# Editing a minibinder against a Lutimonas ABC transporter ATPase

A tryptophan in a loop near the C-terminus was the landmark of this site on an ABC transporter ATPase from Lutimonas. A methionine lay nearby, with an aspartate and a glutamate beyond it. The structures described here were computed, and every effect on binding came from a model's assessment of the interface, not from measurement.

Target sequence: MMVSLQDMGPESKVYIFPSSRKFYTDELPVLEKKALKFCKEFKGVKTFFELRYGRFLVFIVSELTVLDLDQHNQLITFIQDLEKEFQLVLLDKVNVSFKQGEYVQMKEIPDFKKLIKNKGVSVKTVVFDHMINTKYEYENAWEMPAGQSWLAHFFN

Starting binder, 63 residues: MSLAERYELKKRLAQFLFSEPPERPPFDEEVARAEAAGFVLTPAAREVLLEVREFMRLVYGDN

Modelled complex:
Amino acid sequence: MMVSLQDMGPESKVYIFPSSRKFYTDELPVLEKKALKFCKEFKGVKTFFELRYGRFLVFIVSELTVLDLDQHNQLITFIQDLEKEFQLVLLDKVNVSFKQGEYVQMKEIPDFKKLIKNKGVSVKTVVFDHMINTKYEYENAWEMPAGQSWLAHFFN
Amino acid sequence: MSLAERYELKKRLAQFLFSEPPERPPFDEEVARAEAAGFVLTPAAREVLLEVREFMRLVYGDN
Repeated sequence: MMVSLQDMGPESKVYIFPSSRKFYTDELPVLEKKALKFCKEFKGVKTFFELRYGRFLVFIVSELTVLDLDQHNQLITFIQDLEKEFQLVLLDKVNVSFKQGEYVQMKEIPDFKKLIKNKGVSVKTVVFDHMINTKYEYENAWEMPAGQSWLAHFFN
Repeated sequence: MSLAERYELKKRLAQFLFSEPPERPPFDEEVARAEAAGFVLTPAAREVLLEVREFMRLVYGDN
């Protein structure tokens, strides 16, 4: 059952799936239709879904619902079906995600450190913190300047 | 512990746990190391430590 984000408590569980590529504009209606159908069929679970920056699938589950094993597997199966249909990766191995102009970039930590050394990024670069797992954290800490994140250590 | 305090603990633990090359000591040893460094690891803080350990495993430790 899909609900508005404002109706979910601050301890609601957040699942973020960074995509290996940006979704194309003509893919968005299909993605939205499938996500809505998934949320409607996810009975007994209050959920919210959004796509951020054309790149991050954000799925939020009410804190009053603890997903059992079958429900968790339903979510993973849905994500795997999206990977097949759109020929992209939504895996957990996304390392450092950050803004570069209007684009979202994703780099492994060694490559991010090279960008620091070459001044391709700075303490003001907006990074996405994927340690977050609550709605509170999503709203307050998901996007922040690198110098305010756990990555700040790399700029010394 | 408030939600804001919990997130700040995540950041502090992530900076503390990050190493090159990655290390993954047994949980009990990592608790002892964190306490020696001045962290107060209540049961709630230990849950945060487990979350940060899993994040570090996914980001840097297991390719």

The binder met the target with its first and third helices. Its A14, Q15, F18 and F55 surrounded that tryptophan, the target's W150, while its Y7 and K10 reached the acidic D129 and E137, respectively. Each candidate was made from, and compared with, the parent sequence, meaning the best design up to that point.

## K10E

With K10E, predicted binding weakened sharply. The lysine, in helix 1, had formed a salt bridge with the target's E137, lain against M131 and hydrogen-bonded to the M131 backbone. The candidate could not be placed reliably, so its contacts were unknown. A glutamate would probably repel E137, and it has no hydrogen to donate to a backbone carbonyl.

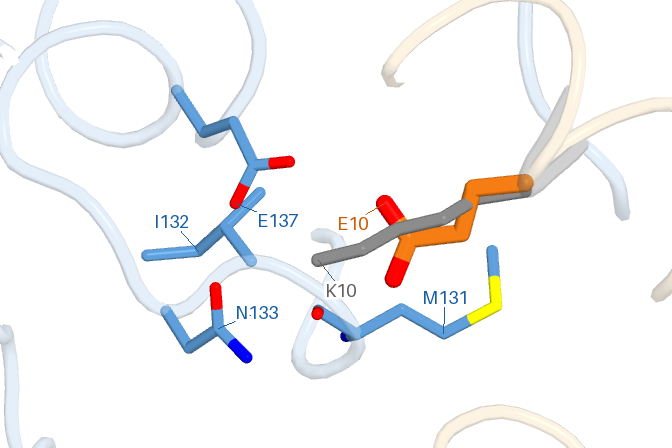
K10E laid onto the parent's pose, with the old side chain gray, the new one orange and the target's M131, N133 and E137 blue. The close-ups each come from a single predicted structure, whose polar contacts are dashed; the text follows the consensus of the predictions, so the two can differ.

## K11Y

As a result of K11Y, predicted affinity decreased. This helix 1 lysine had hydrogen-bonded to the backbone of the target's Q148 and touched S149 and W150. Tyrosine rested against Q148 and S149 but kept neither the bond nor the tryptophan contact. The binder's A4, Y7 and A14 also lost contacts, although V59 reached W150, so the ring may have disturbed how the helix sat.

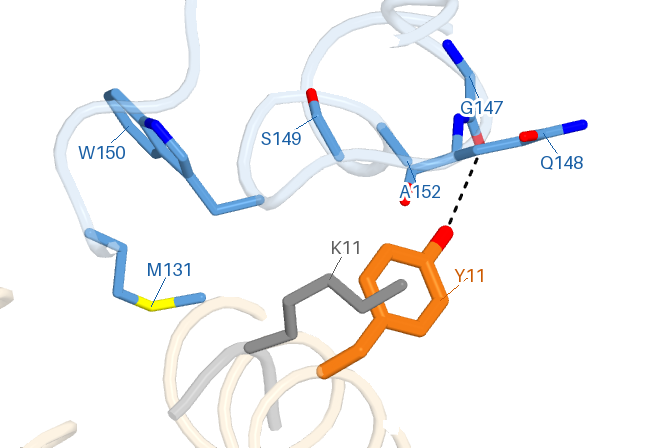
K11Y beside the target's Q148, S149 and W150.

## L3M and A14L

It seemed that L3M and A14L, placed together in the parent sequence, were unfavorable to predicted binding. Near the start of helix 1, methionine kept the leucine's contacts with the target's P10 and Y136 but lost E11. Leucine at 14 met the target's M131 and W150, just as alanine had, so its bulk bought no new partner. Either edit could have been responsible.

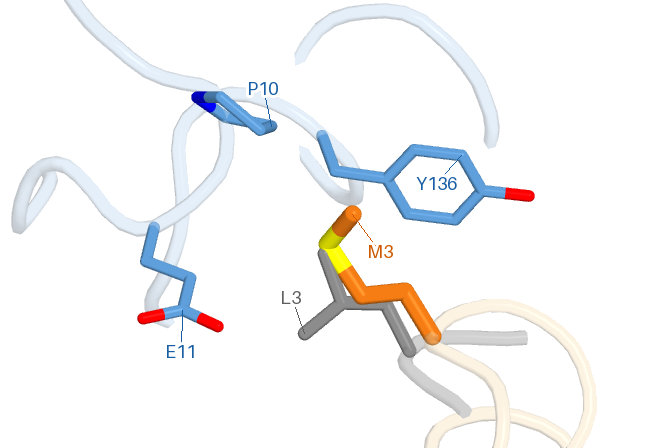
L3M beside the target's P10, E11 and Y136.

## L58M

My reading of the prediction was that L58M left binding essentially unchanged. The leucine, in helix 3, had no consistent contact with the target. Methionine touched the target's V94, and the two backbones formed a hydrogen bond. Elsewhere the binder's K10 drew against E137 while its Y60 left I109, so gains and losses may have cancelled. The edit was not kept.

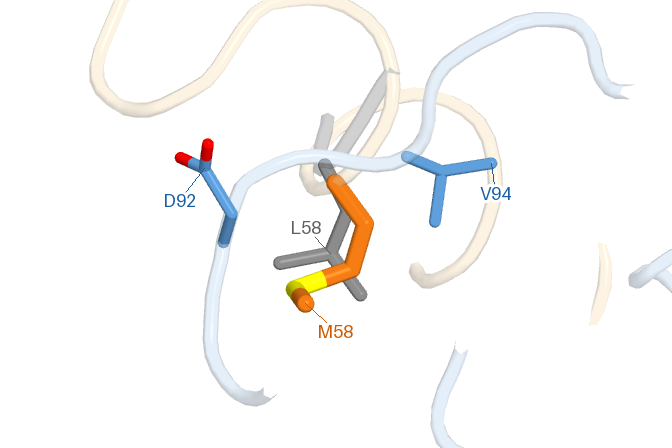
L58M near the target's D92 and V94.

## Y7N and K10E

With Y7N and K10E, modelled binding fell steeply. The tyrosine had hydrogen-bonded to the target's D129 and spread its ring across E137, A141 and M144, too much surface for asparagine to cover. No dependable pose emerged. Since K10E had done the same by itself, this candidate said little about position 7.

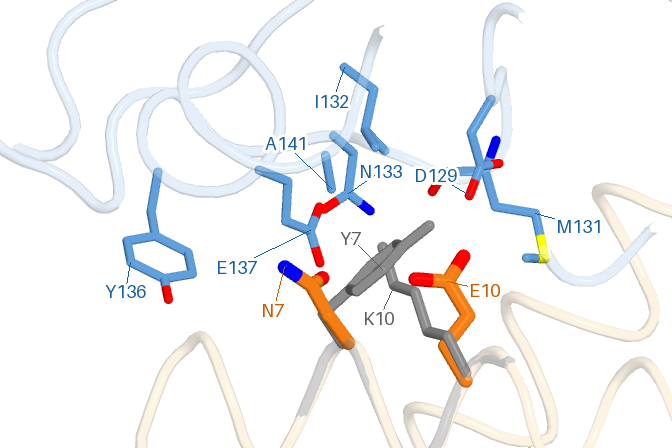
Y7N and K10E laid onto the parent's pose, near the target's D129, M131, E137 and A141.

## A14G and E20Y

As a result of A14G and E20Y, predicted affinity increased. Glycine only grazed the target's M131 and W150, where alanine had sat against both. Position 20, in a binder loop, had no lasting target contact as either glutamate or tyrosine.

The surrounding interface shifted. The binder's Q15 gained the target's A152, V52 gained M131 and V59 gained W150, while K11 gave up Q148 and S149, and Y7 lost its packing against D129. Removing a methyl group may have let the helices settle differently, but the two edits were never separated. Both entered the parent sequence.

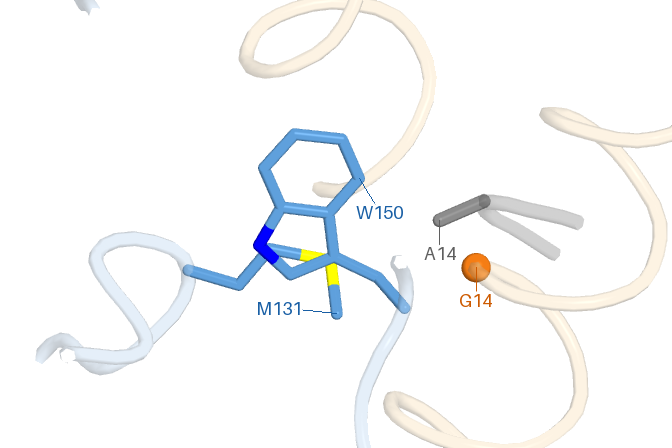
A14G facing the target's M131 and W150.

## V52Y

It seemed that V52Y was strongly unfavorable to predicted binding. Valine and tyrosine both touched the target's M131 from helix 3, but the other helix changed. The binder's Y7 lost M144, Q15 lost A152 and S19 lost H153, against one new hydrogen bond from K10 to N133. I suspected that the ring was too large for this spot and displaced helix 1.

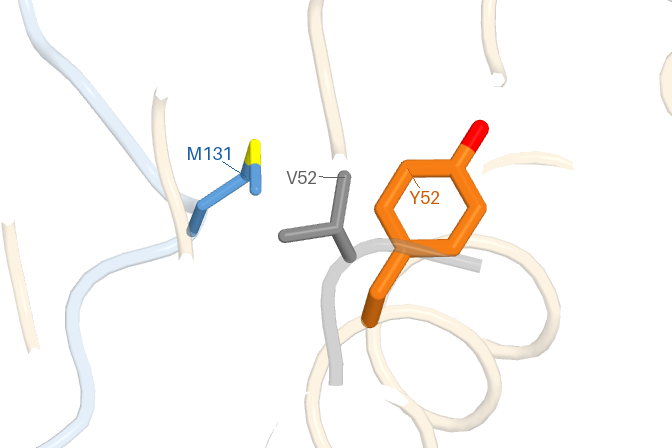
V52Y beside the target's M131.

## V59R

My guess from the model was that V59R weakened binding greatly. Near the end of helix 3, valine had nestled among the target's V94, I109 and W150. Arginine gave up all three and hydrogen-bonded to the backbone at K93 and N95. Those bonds, and renewed contacts from the binder's K11 and Q15, apparently could not repay the loss of a nonpolar group from a hydrophobic patch.

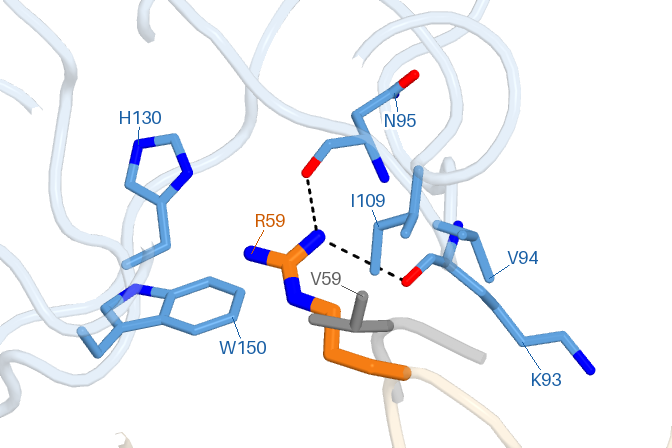
V59R among the target's K93, V94, N95, I109 and W150.

## L3Q and K10R

With L3Q and K10R, predicted binding dropped a long way. Glutamine kept only the target's E11, losing P10 and Y136, whose rings suit a nonpolar partner. Arginine preserved the E137 salt bridge and the M131 contact, but not the hydrogen bond to the M131 backbone. Positive charge alone may be insufficient at position 10, though the loss at position 3 could equally have explained the result.

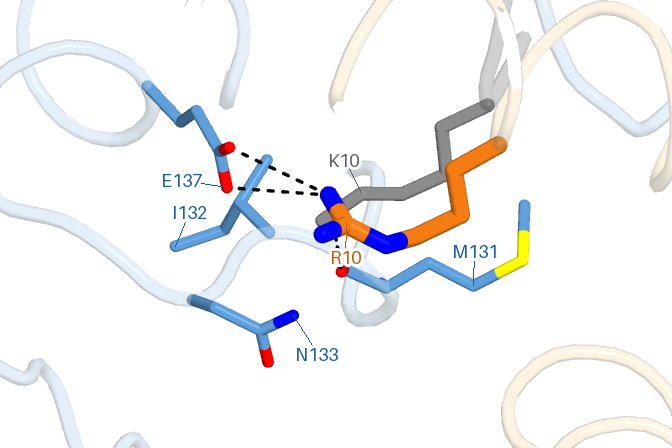
K10R beside the target's M131, N133 and E137.

## A4S and Q15R

As a result of A4S and Q15R, computed affinity decreased. Serine touched the target's Y136 as alanine had. Q15 had by now been hydrogen-bonding to the backbone of the target's S149 and lying against S149 and A152, whereas the longer arginine moved both its bond and its packing to Q148. That was the more visible change, but a cost from serine, a poorer helix former than alanine, could not be excluded.

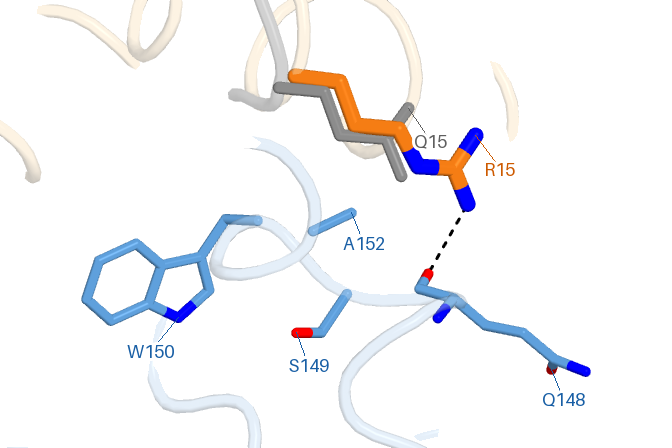
Q15R beside the target's Q148, S149, W150 and A152.

## V59I

It seemed that V59I, placed in the parent sequence, was favorable to predicted binding. Isoleucine retained the valine's contacts with the target's V94, I109 and W150, added N95 and V96, and made a backbone hydrogen bond to K93. The binder's Q15 also regained W150. One extra carbon probably filled the patch more completely while preserving the nonpolar character that arginine had lacked. The edit was carried forward, joining A14G and E20Y.

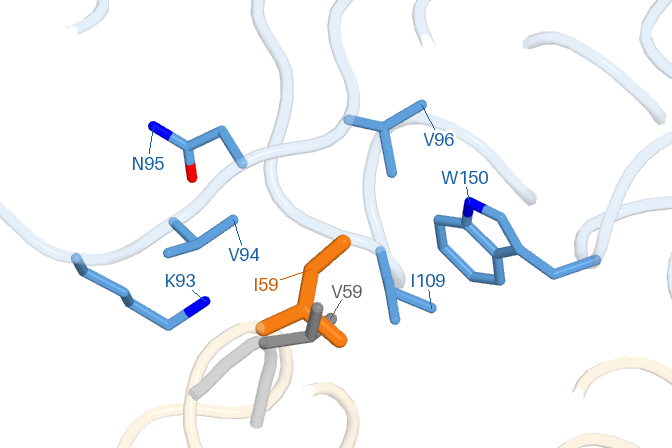
V59I among the target's K93, V94, N95, V96, I109 and W150.

## G14D

My reading was that G14D cost a great deal of predicted affinity. Aspartate pressed against the target's M131, which glycine had only brushed, and the neighboring binder residue Q15 lost its hold on S149 and W150. New contacts from K10 to N133 and from F18 to H153 did not compensate. A carboxylate is costly to bury beside methionine and tryptophan, and it probably crowded the space as well.

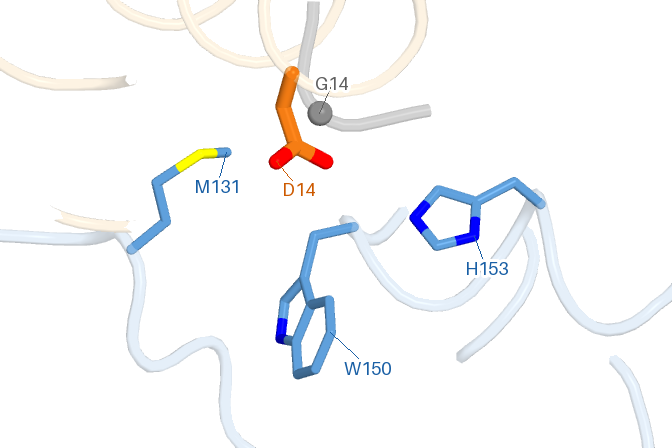
G14D near the target's M131, W150 and H153.

## K10S

With K10S, modelled binding weakened severely. Serine scarcely reached the target's M131 and made neither the backbone hydrogen bond nor the E137 salt bridge. Across the interface, the binder's L58 lost V94 and I59 lost V96. Because serine introduced no repelling charge, this single edit suggested that the lysine's own interactions were valuable.

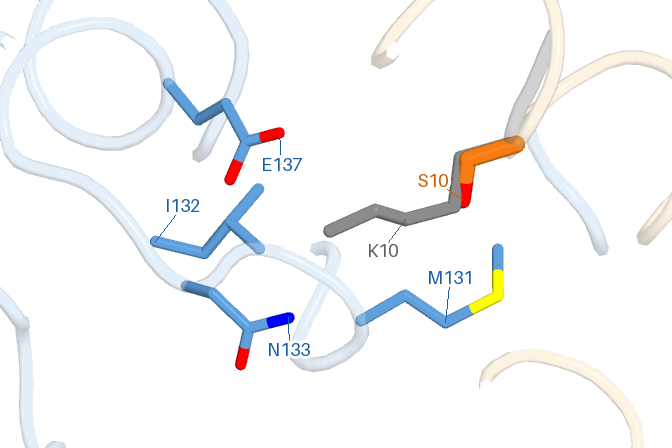
K10S near the target's M131, N133 and E137.

## A4L and Y7N

As a result of A4L and Y7N, predicted affinity decreased steeply. Leucine made only glancing contact with the target's Y136, less than alanine had. Asparagine touched Y136 but abandoned all of the tyrosine's partners, D129, E137, A141 and M144. The binder's E51 also came close to the like-charged E137, and its Q15 and I59 lost W150 and V96, respectively. Removal of the ring was the likelier cause, though it was not tested alone.

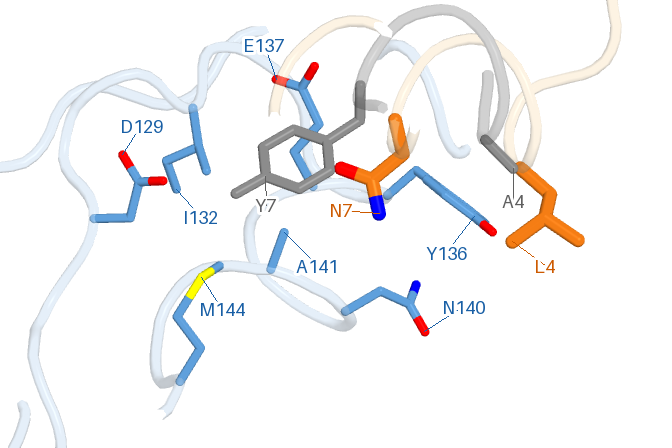
Y7N and A4L near the target's D129, Y136, E137, A141 and M144.

## Y60W

It seemed that Y60W was unfavorable to computed binding. Both aromatic side chains lay against the target's I109 from the end of helix 3. The adjacent binder residue I59 lost V96, while K10 gained a hydrogen bond to N133. The larger ring may have nudged its neighbor, but these small changes did not clearly explain the result.

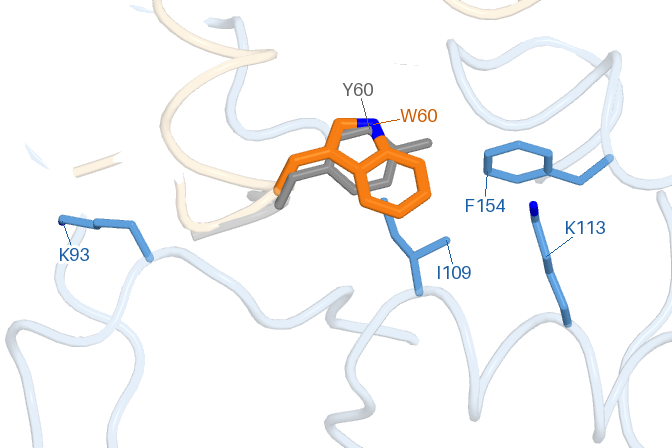
Y60W near the target's K93, I109, K113 and F154.

## Y7D and E51R

My guess from the prediction was that Y7D and E51R together weakened binding drastically. The model found no convincing placement for this candidate. Aspartate would put a negative charge where tyrosine had met the target's acidic D129 and E137, and arginine replaced the helix 3 glutamate that had hydrogen-bonded to N133. Both were plausible liabilities, and their shares could not be assigned.

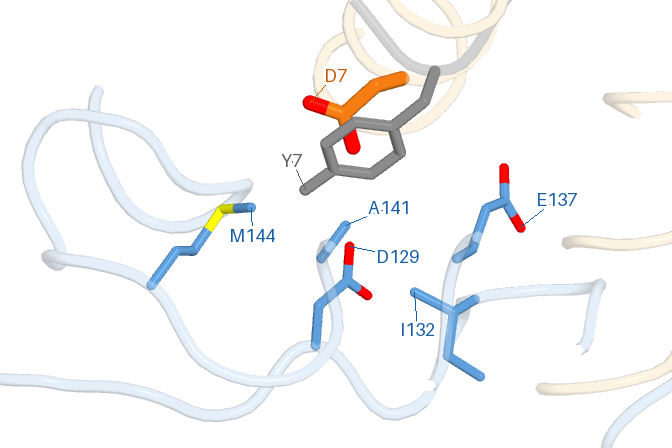
Y7D near the target's D129, E137, A141 and M144.

## The resulting design

The best design carried A14G, E20Y and V59I. It was predicted to bind better than the starting sequence, and its interface was modelled with confidence.

Its sequence: MSLAERYELKKRLGQFLFSYPPERPPFDEEVARAEAAGFVLTPAAREVLLEVREFMRLIYGDN

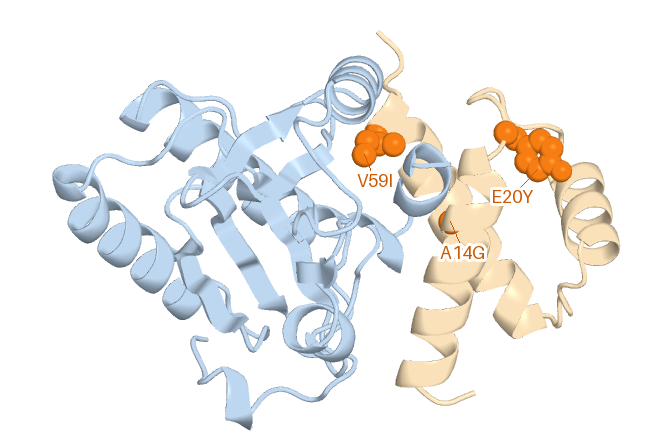
The final complex, with the target pale blue, the binder pale orange and the side chains that differ from the start as orange spheres.

## What this target wants

On the acidic side of the site, the predictions favored lysine at binder position 10, able to reach both the target's E137 and the M131 backbone. They also favored keeping Y7, with its hydroxyl on D129 and its ring over A141 and M144, although every replacement there came with a second edit.

Around the target's M131 and W150, they favored nonpolar side chains of the right size: isoleucine at binder position 59, valine at 52 and very little at 14, where glycine arrived together with E20Y. The binder's F18 and F55 also lay against W150 but were never varied. Around the edges, the best design retained L3, A4, Q15, E51 and Y60, mostly on evidence from paired edits, while position 58 tolerated methionine.

The things to avoid, by these predictions, were an acidic or short side chain at binder position 10, charge at 14 or 59, and added aromatic bulk at 11, 52 or 60. New hydrogen bonds appeared in several candidates predicted to bind less well, so they were a poor guide unless the existing packing survived.